# A nanobody against a bacterial cyclophilin-like domain

The binder covers a patch of strands and loops on a bacterial cyclophilin-like domain-containing protein. A target loop presents a tryptophan and a proline, with tyrosines, an isoleucine and charged side chains nearby, and a strand carrying a phenylalanine extends the surface. All structures and binding outcomes here are computed predictions, and none comes from an assay.

Target sequence: MKIQLSAGQTVLTATLLDNPTSRDFMALLPLTLTLKDYARTEKISDPPRKLSTEGAPPGSNASAGDITLYAPWGNLAIFYKDFGYASGLIPLGRIDSGVDMLAHLEGDVTFERIED

Starting nanobody (VHH): EVQLVESGGGLVQPGGSLTLSCAASGFTVGDNPMAWYRQAPGKKRELVAGIYTDGSTKYADSVKGRFTISRDNAKNSVYLQMNSLRAEDTAVYYCAADVIIYGDLNTIDIYWGQGTLVTVSS

Predicted structure:
Amino acid sequence: MKIQLSAGQTVLTATLLDNPTSRDFMALLPLTLTLKDYARTEKISDPPRKLSTEGAPPGSNASAGDITLYAPWGNLAIFYKDFGYASGLIPLGRIDSGVDMLAHLEGDVTFERIED
Amino acid sequence: EVQLVESGGGLVQPGGSLTLSCAASGFTVGDNPMAWYRQAPGKKRELVAGIYTDGSTKYADSVKGRFTISRDNAKNSVYLQMNSLRAEDTAVYYCAADVIIYGDLNTIDIYWGQGTLVTVSS
Repeated sequence: MKIQLSAGQTVLTATLLDNPTSRDFMALLPLTLTLKDYARTEKISDPPRKLSTEGAPPGSNASAGDITLYAPWGNLAIFYKDFGYASGLIPLGRIDSGVDMLAHLEGDVTFERIED
Repeated sequence: EVQLVESGGGLVQPGGSLTLSCAASGFTVGDNPMAWYRQAPGKKRELVAGIYTDGSTKYADSVKGRFTISRDNAKNSVYLQMNSLRAEDTAVYYCAADVIIYGDLNTIDIYWGQGTLVTVSS
């Protein structure tokens, strides 16, 4: 499953996993979310509705480029630096390339489905 | 040592108000996301309200407009103001902190208080 993230002139693509949480996220697209920086490691935003946590692992590590859901608060988290284990962290997918640009994404980002 | 101590629970009539307090030690409240959760008998623990480090807040739909989370960094404390209480608000309320542990890779641990019981009954 492929998506595009766009903000101004910046365009990134990402590949989503196939799990209940990622399918719920796909169902919301196209979607514009306001991203804000958290802990200088990730960009966060709240989806407009709760995403499914069915079958989710108890937690996970994150790598730069990972797209995740932080289940305890229900927020999307997109990492631009590696992060260790976080209880409740659900992997959704990864940025295909251009992770370096991810740290500079502020404000509104539009997520859209695209063809492979 | 991280500790969270809730207080302010009790018995209250429907339509009433109550303020919960959470005193934190071993970390700085203003530097970490803080939350209130609740657990009713036979139910899973659920997020009620959260406050991010930047002061922005979020609420469960069931409490929006009735509950307010706040913090006082000088007292290293977090509060939950509960208004227009209903029978379905009856639960043990827990203060929680998502504390960042700095190291080679940062991690997040979630710390919990012991809980304070709120009973809403006529």

Numbering is sequential along each chain, with no antibody scheme. Target residues are always labelled as such, and all others belong to the binder.

In the starting model, Pro33, Ala35, Leu47, Tyr52 and Lys58 surround target Trp73, and Asp98 hydrogen-bonds to target Tyr70 and Trp73. Further along, CDR3 lies over target Phe83 and Gly84.

## CDR3 and the target strand

Here is what p.Ile108Leu does to the starting design: it raises predicted affinity greatly. Ile108 rests only against target Phe83. Leu108 reaches target Tyr70 and Ala86 as well, and its backbone hydrogen-bonds to that of target Tyr85 and Ser87. Asn106 shifts its backbone pairing from target Gly84 to target Phe83 and Tyr85. Moving the side-chain branch away from the backbone probably improves the fit and lets CDR3 settle along the strand. This mutant becomes the current lead.

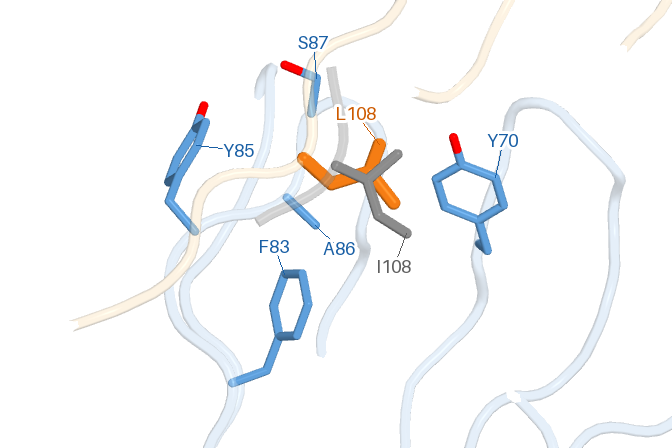
The p.Ile108Leu edit, with the old side chain in gray, the new one in orange, and target Tyr70, Phe83, Tyr85, Ala86 and Ser87 in blue. Only one of the repeated predictions is pictured each time, with dashes for its possible hydrogen bonds; only those that persist from model to model count as bonds in the text.

Next is p.Ile100Leu + p.Leu108Ile + p.Ile110His: a far worse predicted binder than the current lead. Leu100 keeps target Phe83 and adds target Ala39, while His110 stays against target Pro72. Ile108, however, retains only target Phe83, and Asn106 slips back to target Gly84. Reversing the first edit is the likely cause, though the other edits may contribute.

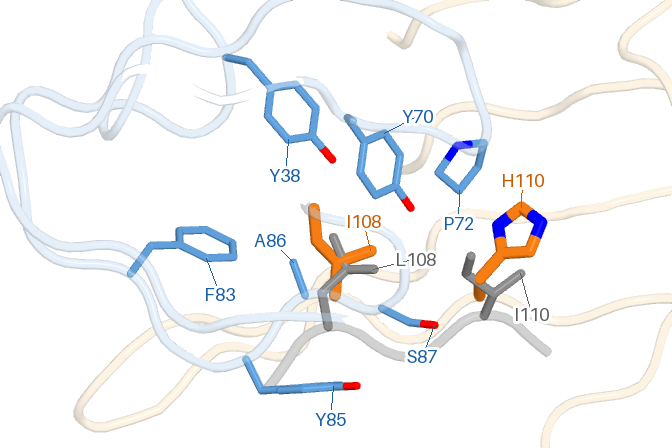
The p.Leu108Ile and p.Ile110His edits near target Tyr70, Pro72, Phe83 and Ala86.

When p.Asp31Ser + p.Leu105Gly + p.Asn106Gly is introduced into the current lead, predicted binding declines sharply. Position 31 has no lasting contact, and position 105 only grazes the target, before and after. Gly106 keeps the backbone bond to target Phe83 but loses the packing there and the bond to target Tyr85. Adjacent glycines may also leave the loop too flexible.

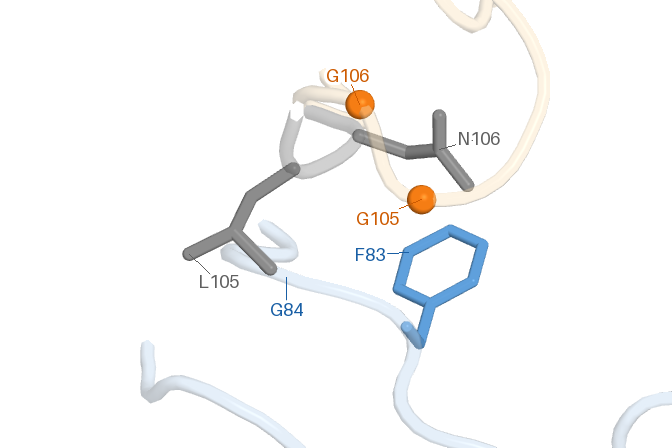
The p.Leu105Gly and p.Asn106Gly edits beside target Phe83 and Gly84.

With p.Ile51Asn + p.Leu108Ile, the binder is predicted to grip the target far worse. Either residue at 51 merely brushes target Trp73. This time Ile108 keeps the backbone bonds, but it loses target Tyr70, and Ile100 comes away from target Phe83. This suggests that leucine's reach matters beyond strand pairing, although a polar Asn51 could also disturb the nanobody's fold.

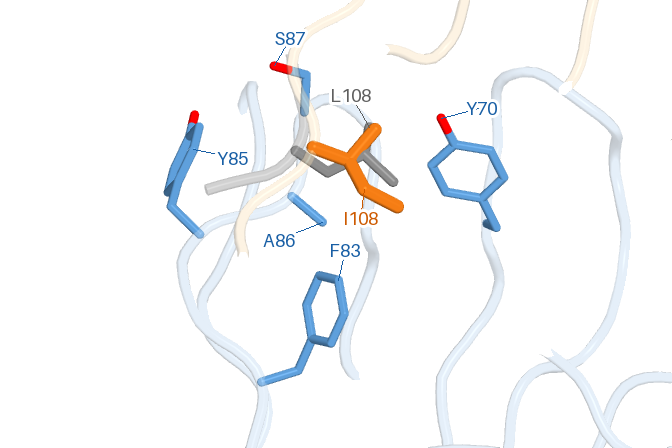
The p.Leu108Ile edit among target Tyr70, Phe83, Tyr85, Ala86 and Ser87.

Here p.Asn106Pro + p.Asp109Lys keeps predicted binding about steady. Proline has no amide hydrogen to donate, and the backbone pairing at 106 moves from target Phe83 and Tyr85 to target Gly84. Lys109 drops the hydrogen bond to target Ser87. New contacts may compensate: Asp54 forms a salt bridge with target Lys36, Ile100 meets target Tyr38, and Leu105 meets target Asp82. The current lead stays.

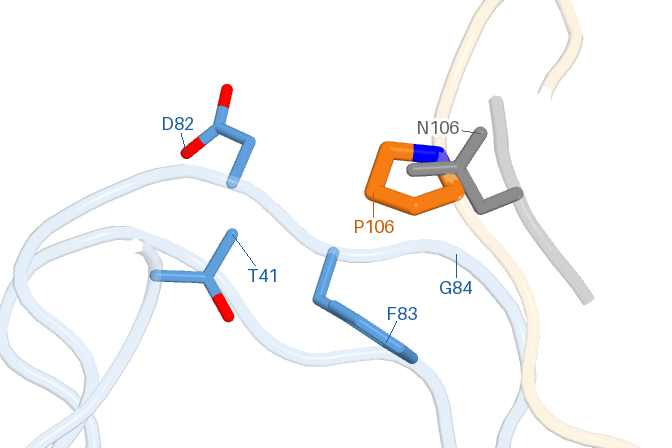
The p.Asn106Pro edit with target Thr41, Asp82, Phe83 and Gly84.

## Around target Trp73 and along the strand

The effect of p.Tyr52Arg + p.Gly103Tyr is to lower predicted affinity. In CDR2, Arg52 still lies against target Ile44 and Trp73, but it loses the tyrosine's contact with target Tyr38 and brings a positive charge near target Lys36. Position 103 stays clear of the target. The changes at 52 could be a cost, but so could replacing a flexible CDR3 glycine, and this mutant cannot separate them.

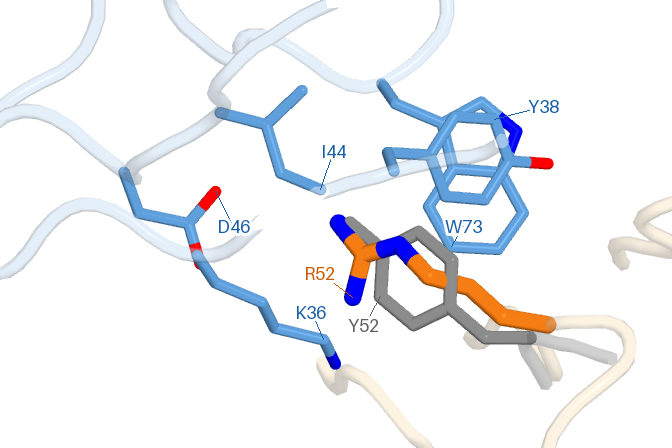
The p.Tyr52Arg edit near target Lys36, Tyr38, Ile44 and Trp73.

For p.Asn106Asp + p.Thr107Ser + p.Asp109Gly, the prediction is a far worse binder. In the current lead, Asn106 pairs with the target strand, Thr107 skims target Tyr85, and Asp109 hydrogen-bonds to target Ser87. The mutant cannot be placed reliably on the target, so disruption of this stretch is only an inference.

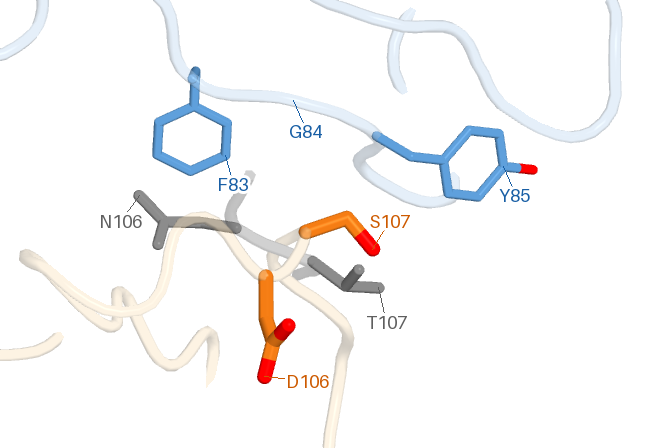
The p.Asn106Asp and p.Thr107Ser edits with target Phe83, Gly84 and Tyr85.

When p.Pro33Ile + p.Ser56Glu enters the current lead, computed binding declines steeply. Ile33 in CDR1 keeps target Trp73 and adds target Tyr38, and Glu56 turns a glancing contact with target Lys36 into a salt bridge. These apparent gains do not explain the result. Proline's rigidity may help shape CDR1.

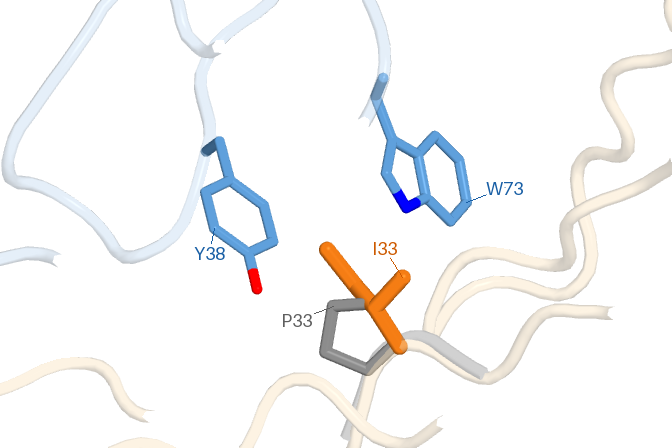
The p.Pro33Ile edit beside target Tyr38 and Trp73.

With p.Tyr52Ala + p.Lys58Asp + p.Asn106Tyr, the modelled grip is far weaker, and no dependable complex emerges. Alanine is probably too short to cover target Tyr38, Ile44 and Trp73 as Tyr52 does. Asp58 would put a negative charge where lysine pairs with target Asp46, and Tyr106 adds bulk at the strand. Any of these could be responsible.

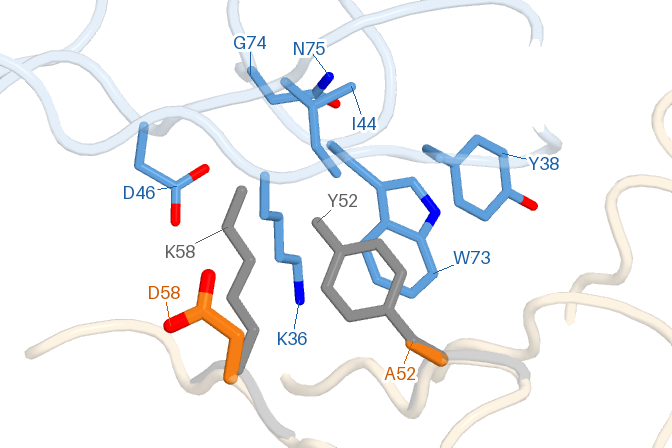
The p.Tyr52Ala and p.Lys58Asp edits, laid onto the earlier design's pose, with target Tyr38, Ile44, Asp46 and Trp73.

Here p.Lys58His alone lowers predicted binding greatly. Lys58 forms a salt bridge with target Asp46, lies along target Trp73 and hydrogen-bonds to that tryptophan's backbone. His58 still touches the tryptophan, but it loses the backbone bond and offers target Asp46 only a hydrogen bond. Asn106 also trades its backbone bond with target Phe83 for target Gly84. Shorter and mostly uncharged, histidine seems unable to do lysine's combined job.

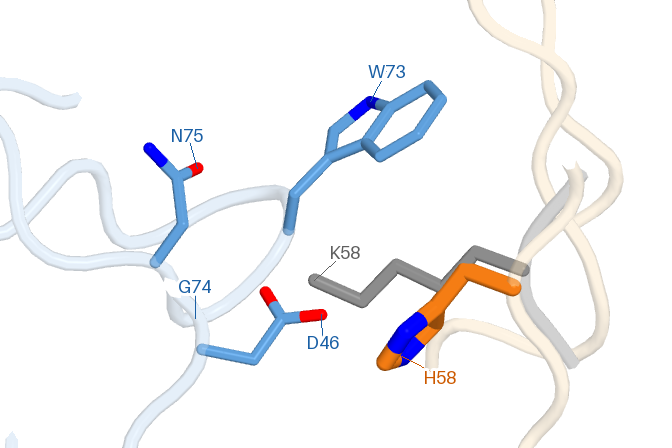
The p.Lys58His edit with target Asp46, Trp73, Gly74 and Asn75.

What p.Leu105Ile + p.Asn106Pro does is lower predicted affinity. Ile105 sits more firmly than leucine, against target Asp82 and Phe83, and Thr107 gains target Gly84. Pro106 again moves the backbone pairing to target Gly84, and Ile100 loses target Phe83. Since proline is tolerated alongside Lys109, its cost may depend on the accompanying edit.

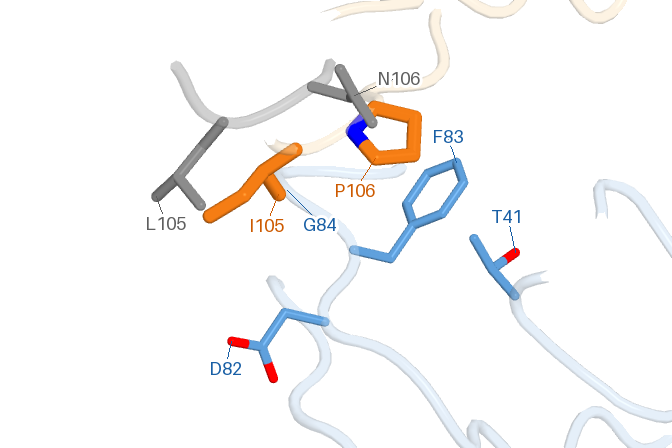
The p.Leu105Ile and p.Asn106Pro edits near target Asp82, Phe83 and Gly84.

Then p.Gly50Arg + p.Asp54Glu: a far worse predicted binder, with no trustworthy bound arrangement. In the current lead, Gly50 is just within reach of target Trp73, and Asp54 has no persistent contact. An arginine at 50 plausibly crowds the space the tryptophan occupies, although that edit is not tested alone.

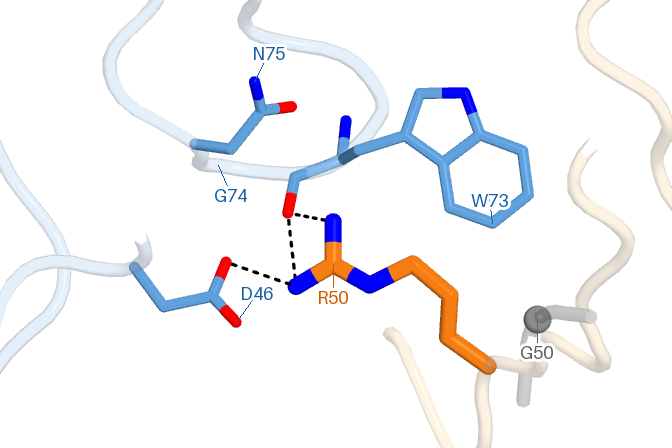
The p.Gly50Arg edit with target Asp46, Trp73, Gly74 and Asn75.

When p.Lys58Phe + p.Leu105Pro is introduced, predicted binding falls a long way, and the binder's position becomes uncertain. Phenylalanine can supply neither lysine's salt bridge to target Asp46 nor its hydrogen bond to target Trp73, which fits the histidine result. Leu105 makes little contact, but proline there could constrain CDR3.

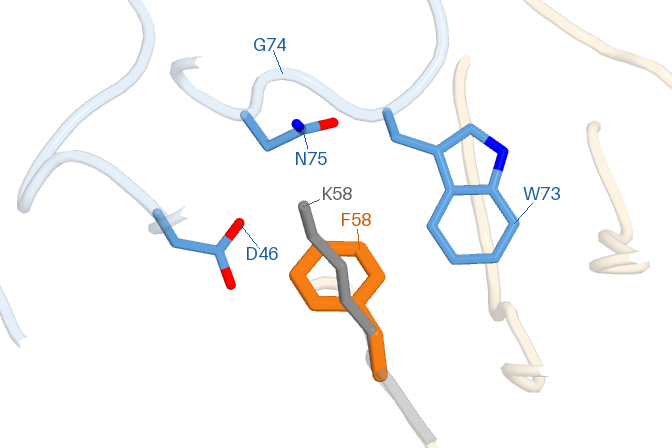
The p.Lys58Phe edit, laid onto the earlier design's pose, near target Asp46 and Trp73.

## CDR2 and the flanking CDR1 and CDR3 loops

With p.Asp31Ser + p.Tyr52Arg + p.Asp109Glu, the binder is predicted to grip the target better. Ser31, like the aspartate, has no lasting contact. Arg52 again keeps target Ile44 and Trp73, loses target Tyr38 and approaches target Lys36, while Glu109 gives up the hydrogen bond to target Ser87. Elsewhere, Asp54 gains a salt bridge to target Lys36, and Lys58 settles against target Asp46.

The new bridge may offset repulsion between the positive charges. Arg52 also appears in an earlier losing mutant, however, and no single edit earns the credit. All three edits carry forward into the current lead.

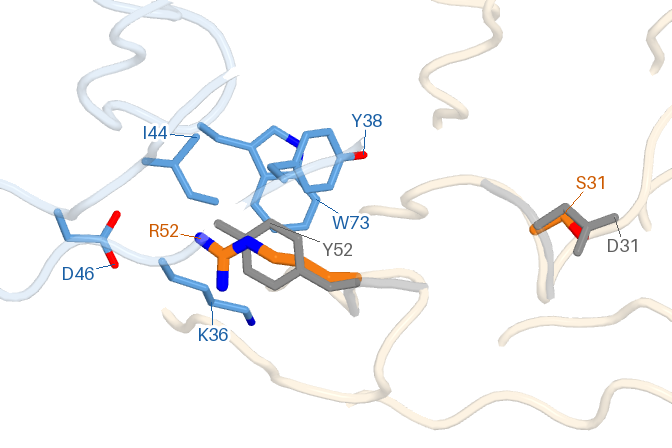
The p.Tyr52Arg and p.Asp31Ser edits with target Lys36, Tyr38, Ile44, Asp46 and Trp73.

Here p.Ser31Asp + p.Asn106Gly lowers predicted binding. Position 31 remains off the interface. Gly106 loses the packing against target Phe83 and pairs with target Gly84 instead of target Phe83 and Tyr85, while Leu105 moves against target Gly84. Both Gly106 mutants fare worse, which points to a preference for asparagine, though restoring Asp31 may also matter.

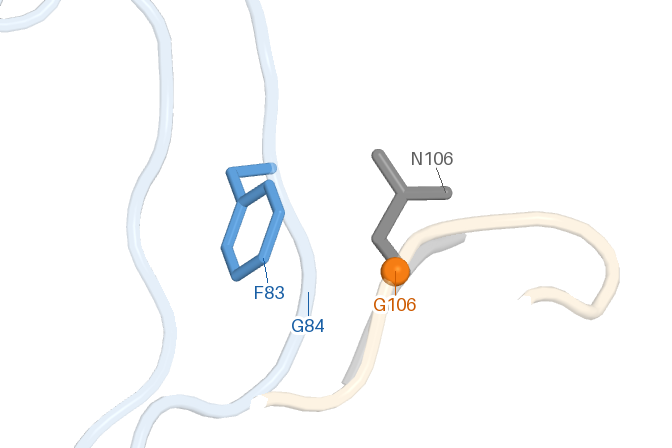
The p.Asn106Gly edit beside target Phe83 and Gly84.

Here is what p.Gly30Ser does: it leaves predicted affinity about unchanged. Neither residue at this CDR1 position holds a contact with the target, which probably explains the tolerance. The edit is not kept.

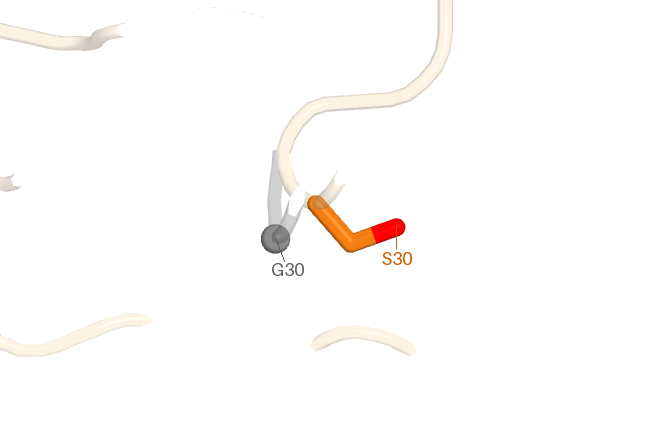
The p.Gly30Ser edit, with no target residue close enough to be drawn.

For p.Arg52Val, the computed result is a far worse binder. Arg52 stretches across target Ile44 and Trp73, whereas the valine mutant has no well-defined placement. Tyrosine and arginine both offer long side chains with flat ends, so reach seems to matter more here than hydrophobicity alone.

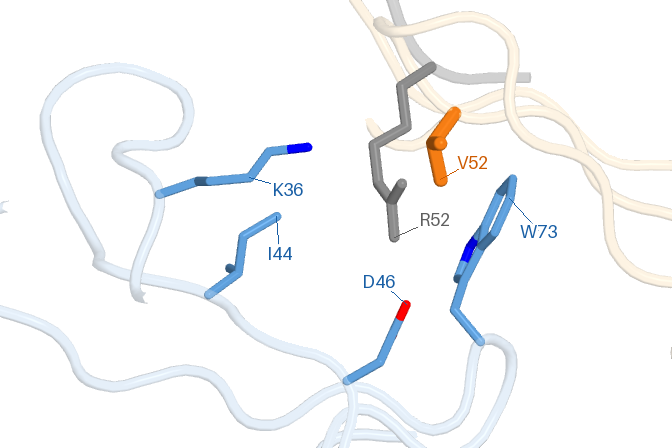
The p.Arg52Val edit with target Lys36, Ile44, Asp46 and Trp73.

When p.Ile101Thr + p.Leu105Ser is introduced into the current lead, predicted binding improves. Position 101 has no stable contact in either form. The light touch at 105 shifts from target Asp82 toward target Tyr85, and Asn106 gains a further hydrogen bond to the backbone of target Phe83. Small polar residues may suit these loosely engaged positions and help Asn106 settle, but their separate effects are unknown. Both edits are kept.

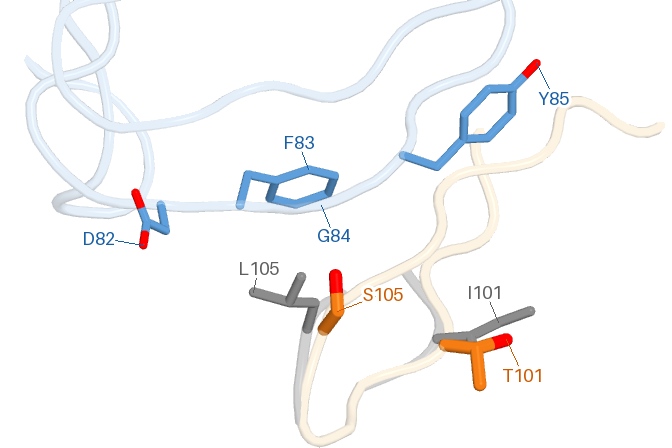
The p.Ile101Thr and p.Leu105Ser edits with target Asp82, Phe83, Gly84 and Tyr85.

With p.Gly50Lys + p.Arg52Ser + p.Asn106Thr, the expected grip is far weaker, and the model finds no convincing complex. Lys50 adds bulk beside target Trp73. Ser52 shortens a side chain that now covers target Tyr38, Ile44 and Trp73, and Thr106 replaces the asparagine bonded to the strand. Each resembles an edit in an earlier loss, so the blame cannot be divided.

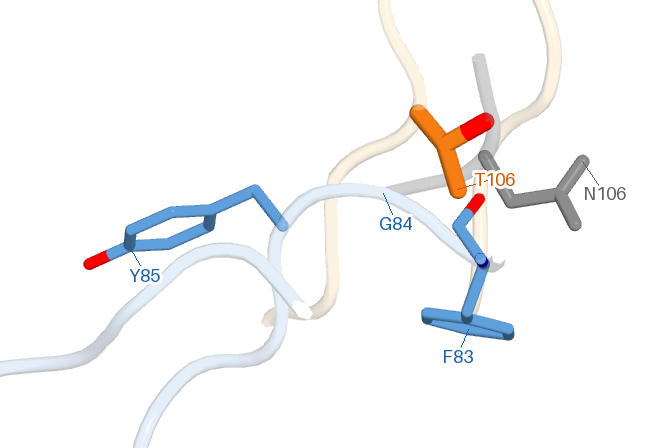
The p.Asn106Thr edit, laid onto the earlier design's pose, with target Phe83, Gly84 and Tyr85.

## The whole interface

The best design overall carries p.Asp31Ser + p.Tyr52Arg + p.Ile101Thr + p.Leu105Ser + p.Ile108Leu + p.Asp109Glu. It is predicted to bind far better than the start, and its interface is modelled with confidence.

Final sequence: EVQLVESGGGLVQPGGSLTLSCAASGFTVGSNPMAWYRQAPGKKRELVAGIRTDGSTKYADSVKGRFTISRDNAKNSVYLQMNSLRAEDTAVYYCAADVITYGDSNTLEIYWGQGTLVTVSS

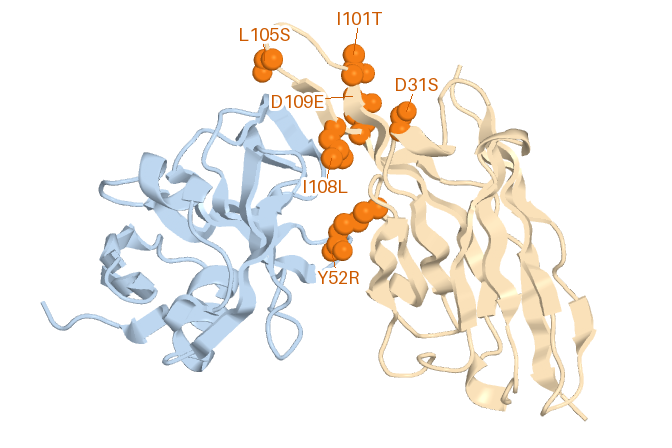
The whole final complex, with the target in pale blue, the binder in pale orange, and side chains that differ from the start as orange spheres.

The predictions favor a binder that encloses target Trp73 and pairs its CDR3 backbone with the strand from target Phe83 to Ser87. Single edits give the clearest guidance: leucine over isoleucine at 108 to reach target Tyr70, a long positive lysine at 58 facing target Asp46, and arginine over valine at 52, where tyrosine also fits.

Combined edits suggest keeping Pro33, leaving room with Gly50, and retaining Asn106 at the strand, with small polar residues at 101 and 105. Ala35, Tyr37, Leu47 and Asp98 also contact the target but are never varied, and the hydrophobic Ile100 and Ile110 are never tested alone.

The predictions argue against bulk at 50, short side chains at 52, loss of the charge at 58, and glycine at 106. They also caution that extra packing or a new salt bridge does not by itself make a better design.